Q: The target is the putative Se/S carrier protein-like domain-containing protein from Trichlorobacter.

Target sequence: MGQQVVAEGQYLAVFNSTHRVLKAEGLLKAQGLPIMLIPAPRAVQADCGLAIRFDENLREAVMQLLADQSLLPAFLCQLRGDEYIILQEFNHENH

Starting minibinder: SERELERFVRILEEEFKGFERGEPNALVVPVEFLRELGSEESRARYPRILDEHEGDEEGLLRELKKLFIVVIEEVEELLRRARAQ

Backbone model:
């Protein structure tokens, strides 16, 4: 039974491209980071319908690796009090 | 075991039907399957498909579906061989 629920304090990296989210997922898992590819919650607008979920303590490691490989998401949000709070939006082109 | 593998393949086939229909969470399970199962050649193909289809969403999904079919056939062949002893 797969875990699809986002827990309080967890982050979602939300992507506009299936290619980019799959590349990011592969990269992060190859580095041993315990992230999870999930369907994006309905409250979160995601063009490709997928997001990468990870725990609160992984923010710096995940975001640094994605930045280093030019795979930053469209935005990063966090589940706080039943709401997804947008923490950062990233300016990049979908190539 | 053979029984566990058979049950797993049935689950993956149902997830693939969702993938074909564009259902919300259908891609997650096939991707995990493509990375971990199948021949060494099939597993190596997955990252190449990603690299080859940057900016080509339709082509990416089409090639992933093709690869999934190949991997399913490889696993089913292993099951057929196990049943024949």
């Amino acid at each position: 039974m797969g875990q699809q629920v986002v827990a309080e304090g967890q982050y979602l990296a939300v992507f506009n491209s299936t290619h980019r989210v799959l590349k990011a997922e592969g990269l992060l898992k190859a580095q041993g980071l315990p992230i999870m590819l999930i369907p994006a919650p309905r409250a979160v607008q995601a063009d490709c319908g997928l997001a990468i979920r990870f725990d609160e303590n992984l923010r710096e490691a995940v975001m640094q690796l994605l930045a280093d490989q030019s795979l930053l998401p469209a935005f990063l949000c966090q589940l706080r009090g039943d709401e997804y709070i947008i923490l950062q939006e990233f300016n990049h082109e979908n190539h | 075991s053979e029984r566990e593998l058979e049950r797993f393949v049935r689950i993956l086939e149902e997830e693939f039907k969702g993938f074909e229909r564009g259902e919300p969470n259908a891609l997650v399970v096939p991707v995990e399957f493509l990375r971990e199962l199948g021949s060494e050649e099939s597993r190596a193909r997955y990252p190449r498909i990603l690299d080859e289809h940057e900016g080509d969403e339709e082509g990416l999904l089409r090639e992933l579906k093709k690869l999934f079919i190949v991997v399913i056939e490889e696993v089913e062949e292993l099951l057929r061989r196990a049943r024949a002893q």

A: All structures and binding effects here are computed predictions, not experimental measurements.

Q: How does a mutant with the binder substitutions R35E and L61F fare against the starting design?

A: It is predicted to fare better and becomes the reference. On helix 2, R35 pairs with target E25 but lies near the positive target K29; glutamate reverses this, pairing with K29 near the negative E25. On helix 4, F61 rests against target T18, which leucine only grazes. Binder F33 also gains target M1, while binder V31 loses target L22. Neither substitution can be credited alone.

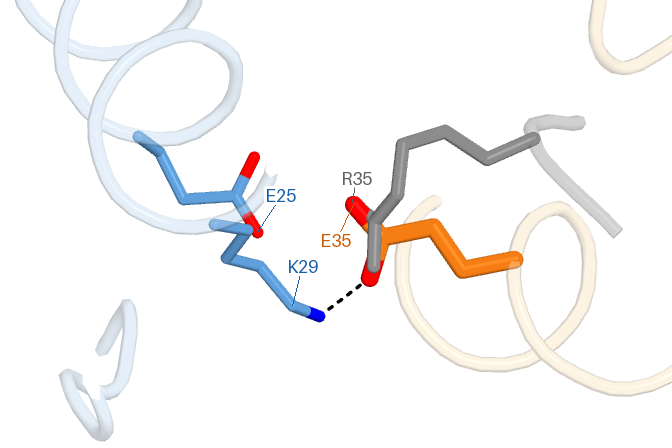
R35E beside target E25 and K29, with the old side chain gray, the new one orange and target residues blue. Here and below, any dashes link polar atoms that lie close in one sampled model; the discussion ignores those that don't recur across predictions.

Q: Does L50K increase binding, decrease it or leave it unchanged?

A: Predicted binding decreases sharply. Binder L50, on helix 3, lies against target L22 and K23 and makes a backbone hydrogen bond to target H19. The mutant cannot be placed reliably, perhaps because burying a charge there is costly.

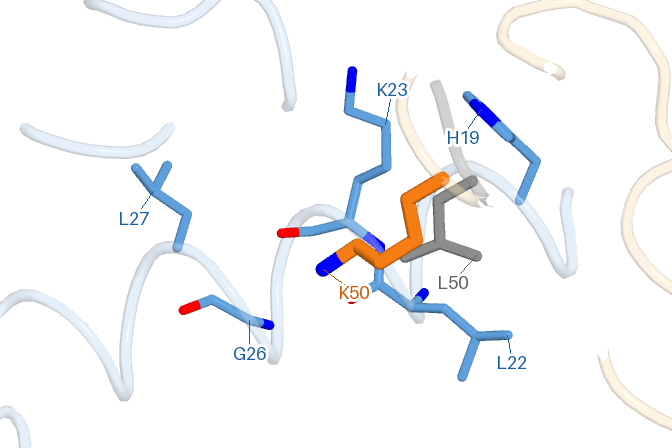
L50K laid onto the reference pose, with target H19, L22 and K23.

Q: Suppose someone swaps in V28L. Is that an upgrade?

A: No, a predicted downgrade. V28, on helix 2, nestles against target L37, I38 and P39. With leucine the binding mode is uncertain; it is also hydrophobic, but may be too long.

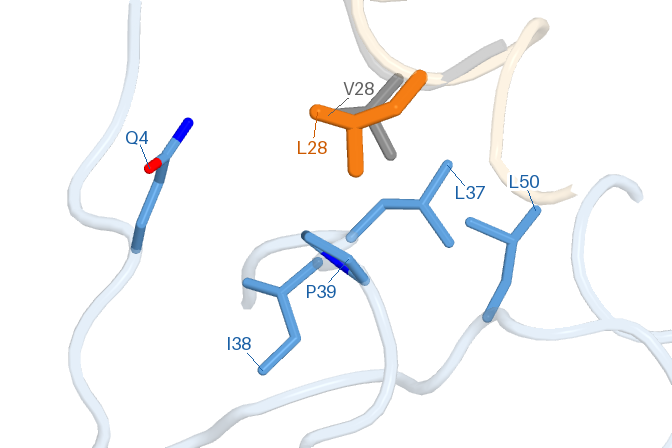
V28L with target L37, I38 and P39.

Q: How does E36F with E57Y compare with the reference?

A: It fares far worse in the predictions. In the reference, binder E36 on helix 2 meets target M1, and binder E57 on helix 4 brushes target T18. With both acids made aromatic, no dependable arrangement emerges, and either could be responsible.

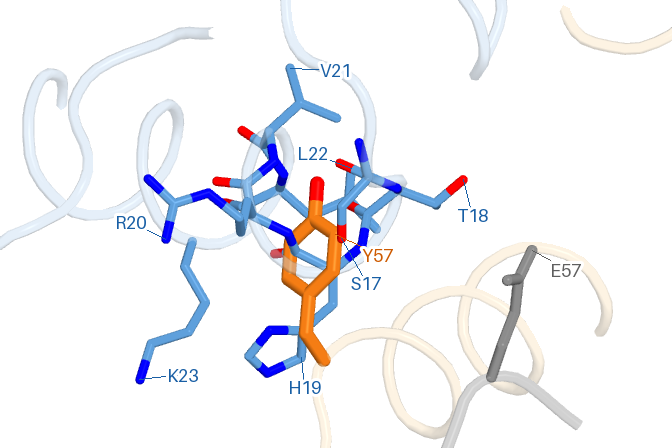
E57Y overlaid on the reference pose, near target S17, T18 and H19.

Q: How would you classify the effect of N25R on binding?

A: Increased, by prediction, so R25 joins the reference. Asparagine at this helix 2 position contacts target P39. Arginine keeps that contact, reaches target G49 and hydrogen-bonds to the backbone of target A40. Its length and hydrogen-donating tip probably suit this loop.

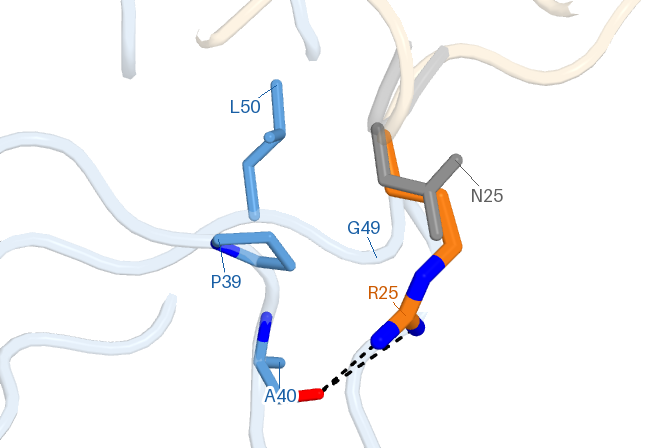
N25R with target P39, A40 and G49.

Q: Would E35A be an upgrade?

A: No, a computed downgrade. Alanine has no stable target contact, giving up both the salt bridge to target K29 and the proximity to target E25. Losing the bridge may matter, but binder R25 also approaches the like-charged target R42, and target M1 trades binder F8 for V29.

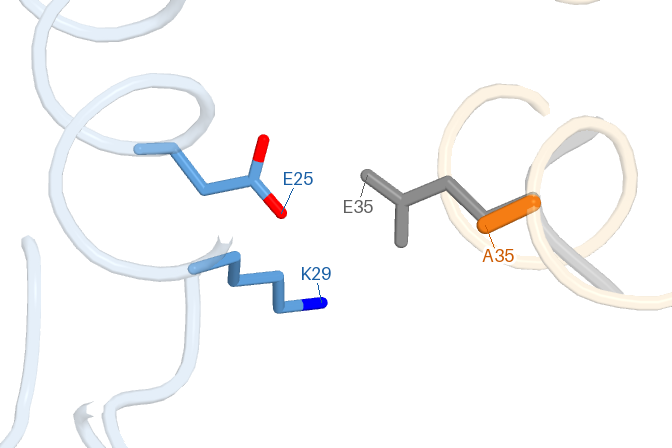
E35A with target E25 and K29.

Q: How does V29N fare?

A: Far worse, according to the predictions, and its placement is unresolved. V29, on helix 2, only skims target Q4, so contacts explain little. Asparagine might destabilize the helix or the binder's own packing.

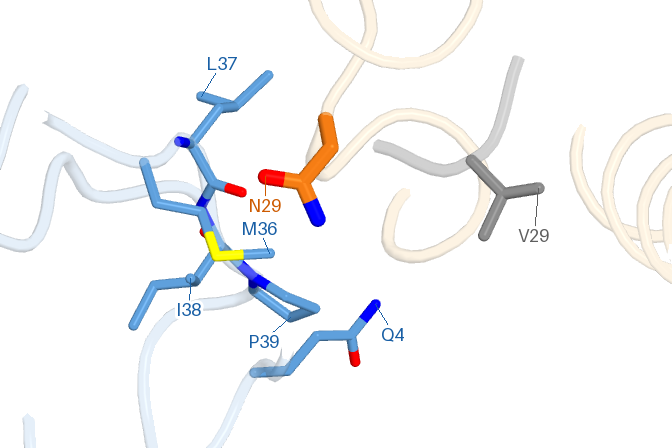
V29N laid onto the reference pose, near target Q4, L37 and I38.

Q: Do F33Y and E54Y together raise binding, lower it or leave it unchanged?

A: They greatly lower expected binding. Binder F33 on helix 2 touches target M1, and binder E54, in a loop, leans on target H19. The mutant has no trustworthy pose, and the added hydroxyl at 33 cannot be judged apart from the new ring at 54.

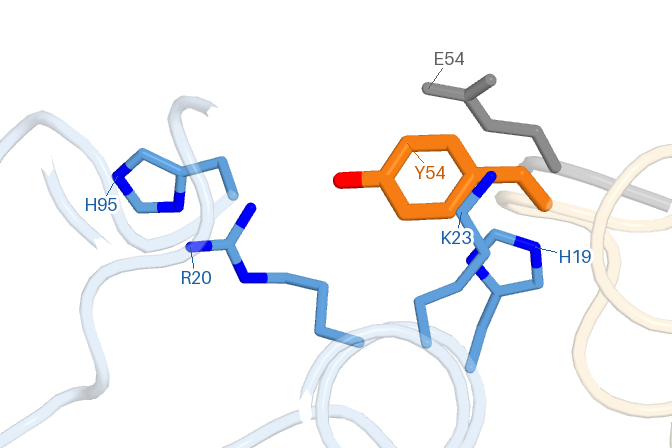
E54Y overlaid on the reference pose, with target H19, R20 and K23.

Q: Suppose R25E goes in. Is that an upgrade?

A: No, a modelled downgrade. Glutamate retains target P39 but loses G49 and the bond to A40, plausibly because a carboxylate cannot donate a hydrogen bond. Binder F8 also leaves target M1.

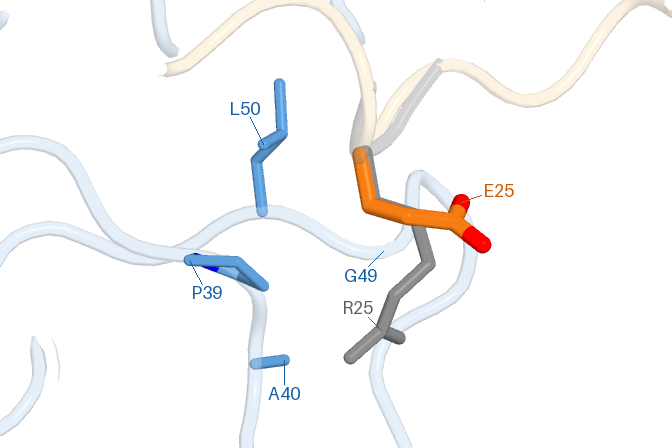
R25E with target P39, A40 and G49.

Q: How does R25H compare with the reference?

A: It is predicted to fare worse. Histidine only brushes target P39, G49 and L50. It can donate a hydrogen bond, but seems too short to reach target A40 as arginine does.

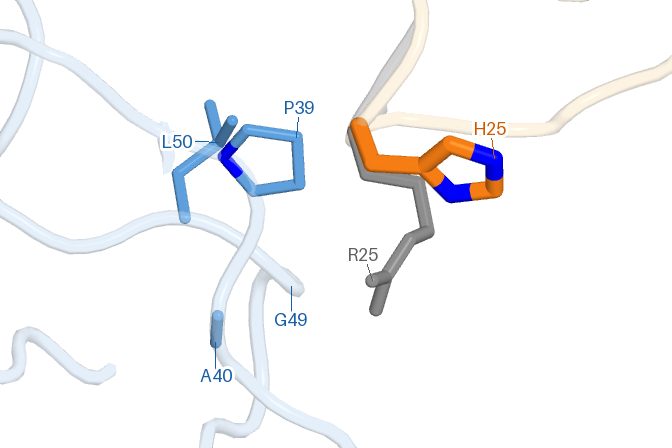
R25H with target P39, A40, G49 and L50.

Q: How would you classify R25V?

A: Computed binding is decreased. Valine sits against target P39, G49 and L50 but lacks the bond to A40, suggesting that compact hydrophobic packing does not replace arginine's reach.

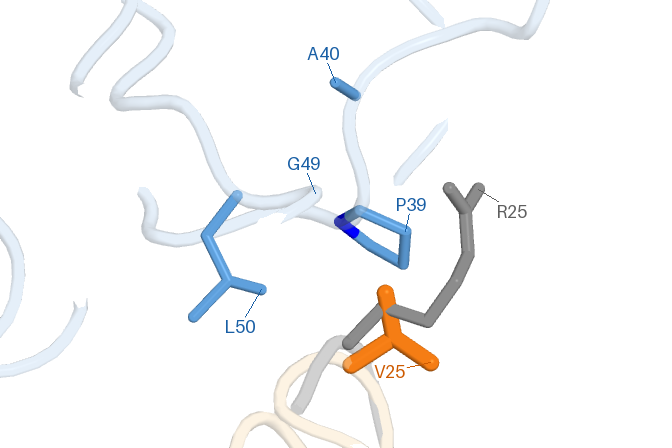
R25V with target P39, A40, G49 and L50.

Q: Would swapping in P47R be an upgrade?

A: Yes, a predicted upgrade, and it is carried forward. Neither residue holds a target contact, so the interface offers no explanation. Removing proline may stabilize binder helix 3, which carries L50.

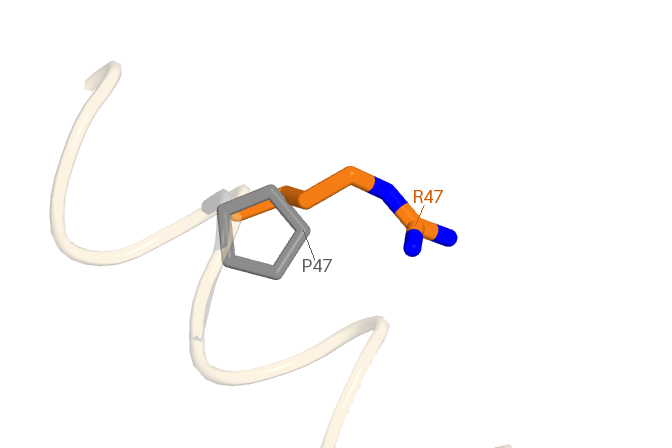
P47R, with no target residue close enough to draw.

Q: How does P30F fare?

A: Better in the predictions, making it the new reference. Neither residue at this helix 2 position steadily touches the target. Elsewhere, binder P24 gains target G49 and L50, binder R25 loses its bond to target A40, and binder E35 parts from target E25 and K29. Replacing proline may let the helix settle differently.

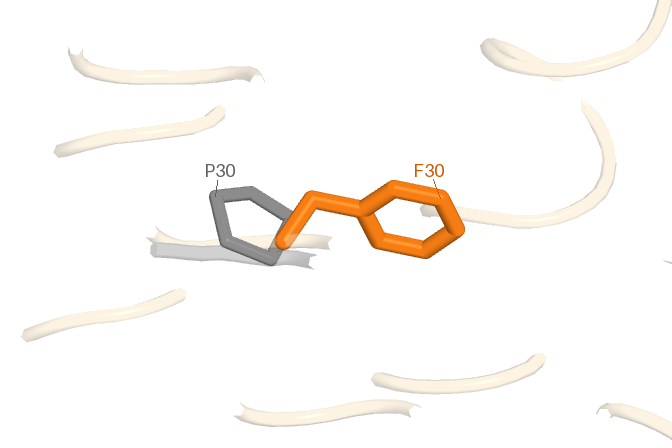
P30F, with no target residue close enough to draw.

Q: Is binding increased, decreased or unchanged with L50F?

A: Greatly decreased, as modelled. Phenylalanine keeps the backbone bond to target H19 and contact with L22, but leans on H19 instead of K23. Binder R25, L27 and E54 lose target P39, L22 and H19, respectively. The ring probably displaces its neighbours.

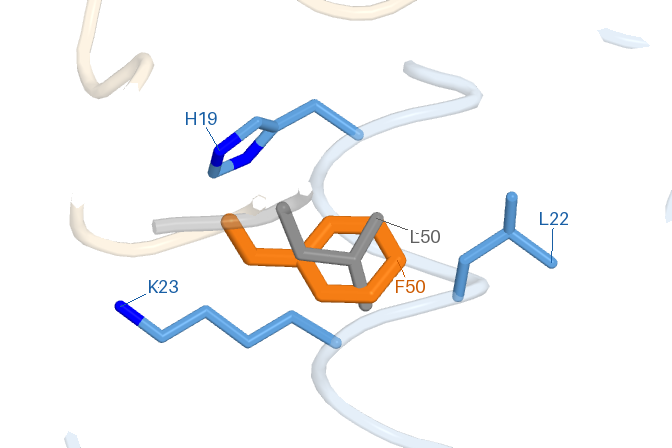
L50F with target H19, L22 and K23.

Q: Suppose E32S and Y46N go in together. Is that an upgrade?

A: No, a large predicted downgrade, with no convincing bound arrangement. Binder E32 on helix 2 grazes target M1 and G2, and binder Y46 on helix 3 grazes target L22. Such light contacts do not explain the loss, and the two effects cannot be separated.

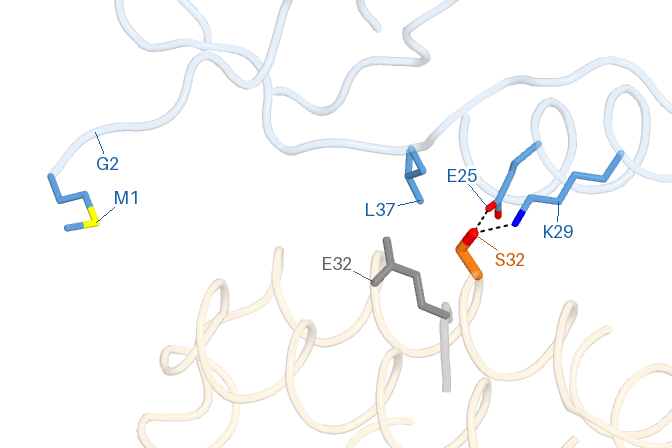
E32S with target M1, G2 and L37.

Q: How does F33V fare against the reference?

A: About equally in the predictions, so F33 stays. Valine still contacts target M1, suggesting that a ring is unnecessary. Binder E35 regains its bridge to target K29, along with its proximity to target E25.

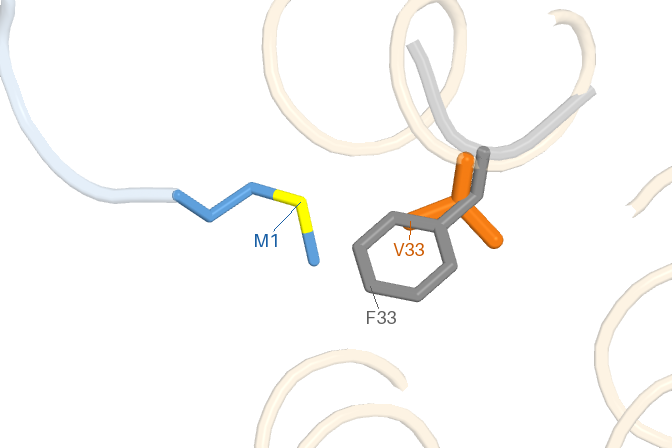
F33V with target M1.

Q: How would you classify V28F?

A: Expected binding is strongly decreased. Phenylalanine keeps target L37 and P39 but exchanges I38 for G2. Binder R25 loses target P39, while binder E36 gains target M1. Together with V28L, this suggests a site sized for valine.

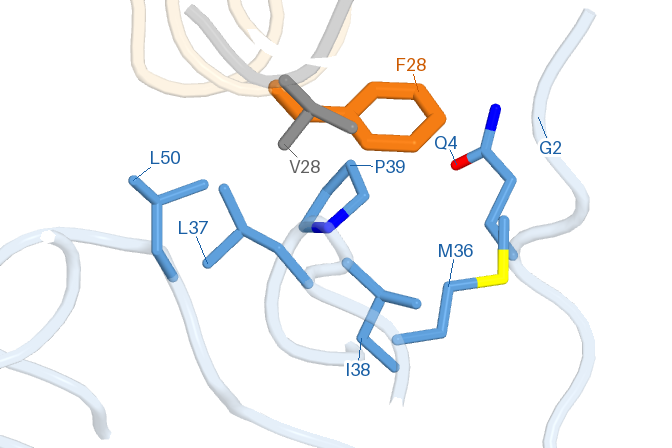
V28F with target G2, L37, I38 and P39.

Q: Which design is best overall?

A: The one carrying N25R, P30F, R35E, P47R and L61F. It is predicted to bind far better than the start, with a confidently modelled interface.

Final sequence: SERELERFVRILEEEFKGFERGEPRALVVFVEFLEELGSEESRARYRRILDEHEGDEEGLFRELKKLFIVVIEEVEELLRRARAQ

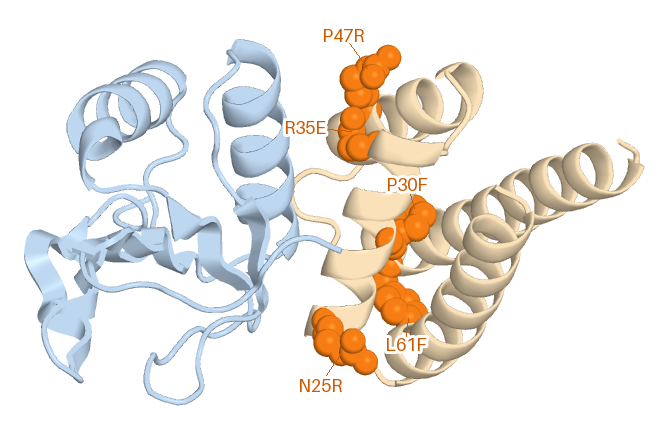
The final complex, with the target pale blue, the binder pale orange and side chains that differ from the start as orange spheres.

Q: What does this target want from a binder?

A: The predictions favor closely fitted hydrophobic side chains on two surfaces. At the target's loops, binder V28 fits L37, I38 and P39, supported by binder V31 on target L37 and binder P24 on target G49 and L50. Binder position 25, against target P39, favors arginine over asparagine, glutamate, histidine or valine, although its hydrogen bond does not persist. Binder position 33 accepts phenylalanine or valine against target M1.

At the target's helix, binder L27, L50 and L60 cover target T18, H19, L22 and K23. Acidic residues accompany them: binder D51 pairs with target K23, binder E54 rests on target H19, and binder E57 hydrogen-bonds to target S17 and the H19 backbone.

Away from direct contact, the predictions favor binder F30 and R47 over helical prolines. They disfavor enlarging binder V28, putting lysine or phenylalanine at binder position 50, and making V29N or E35A.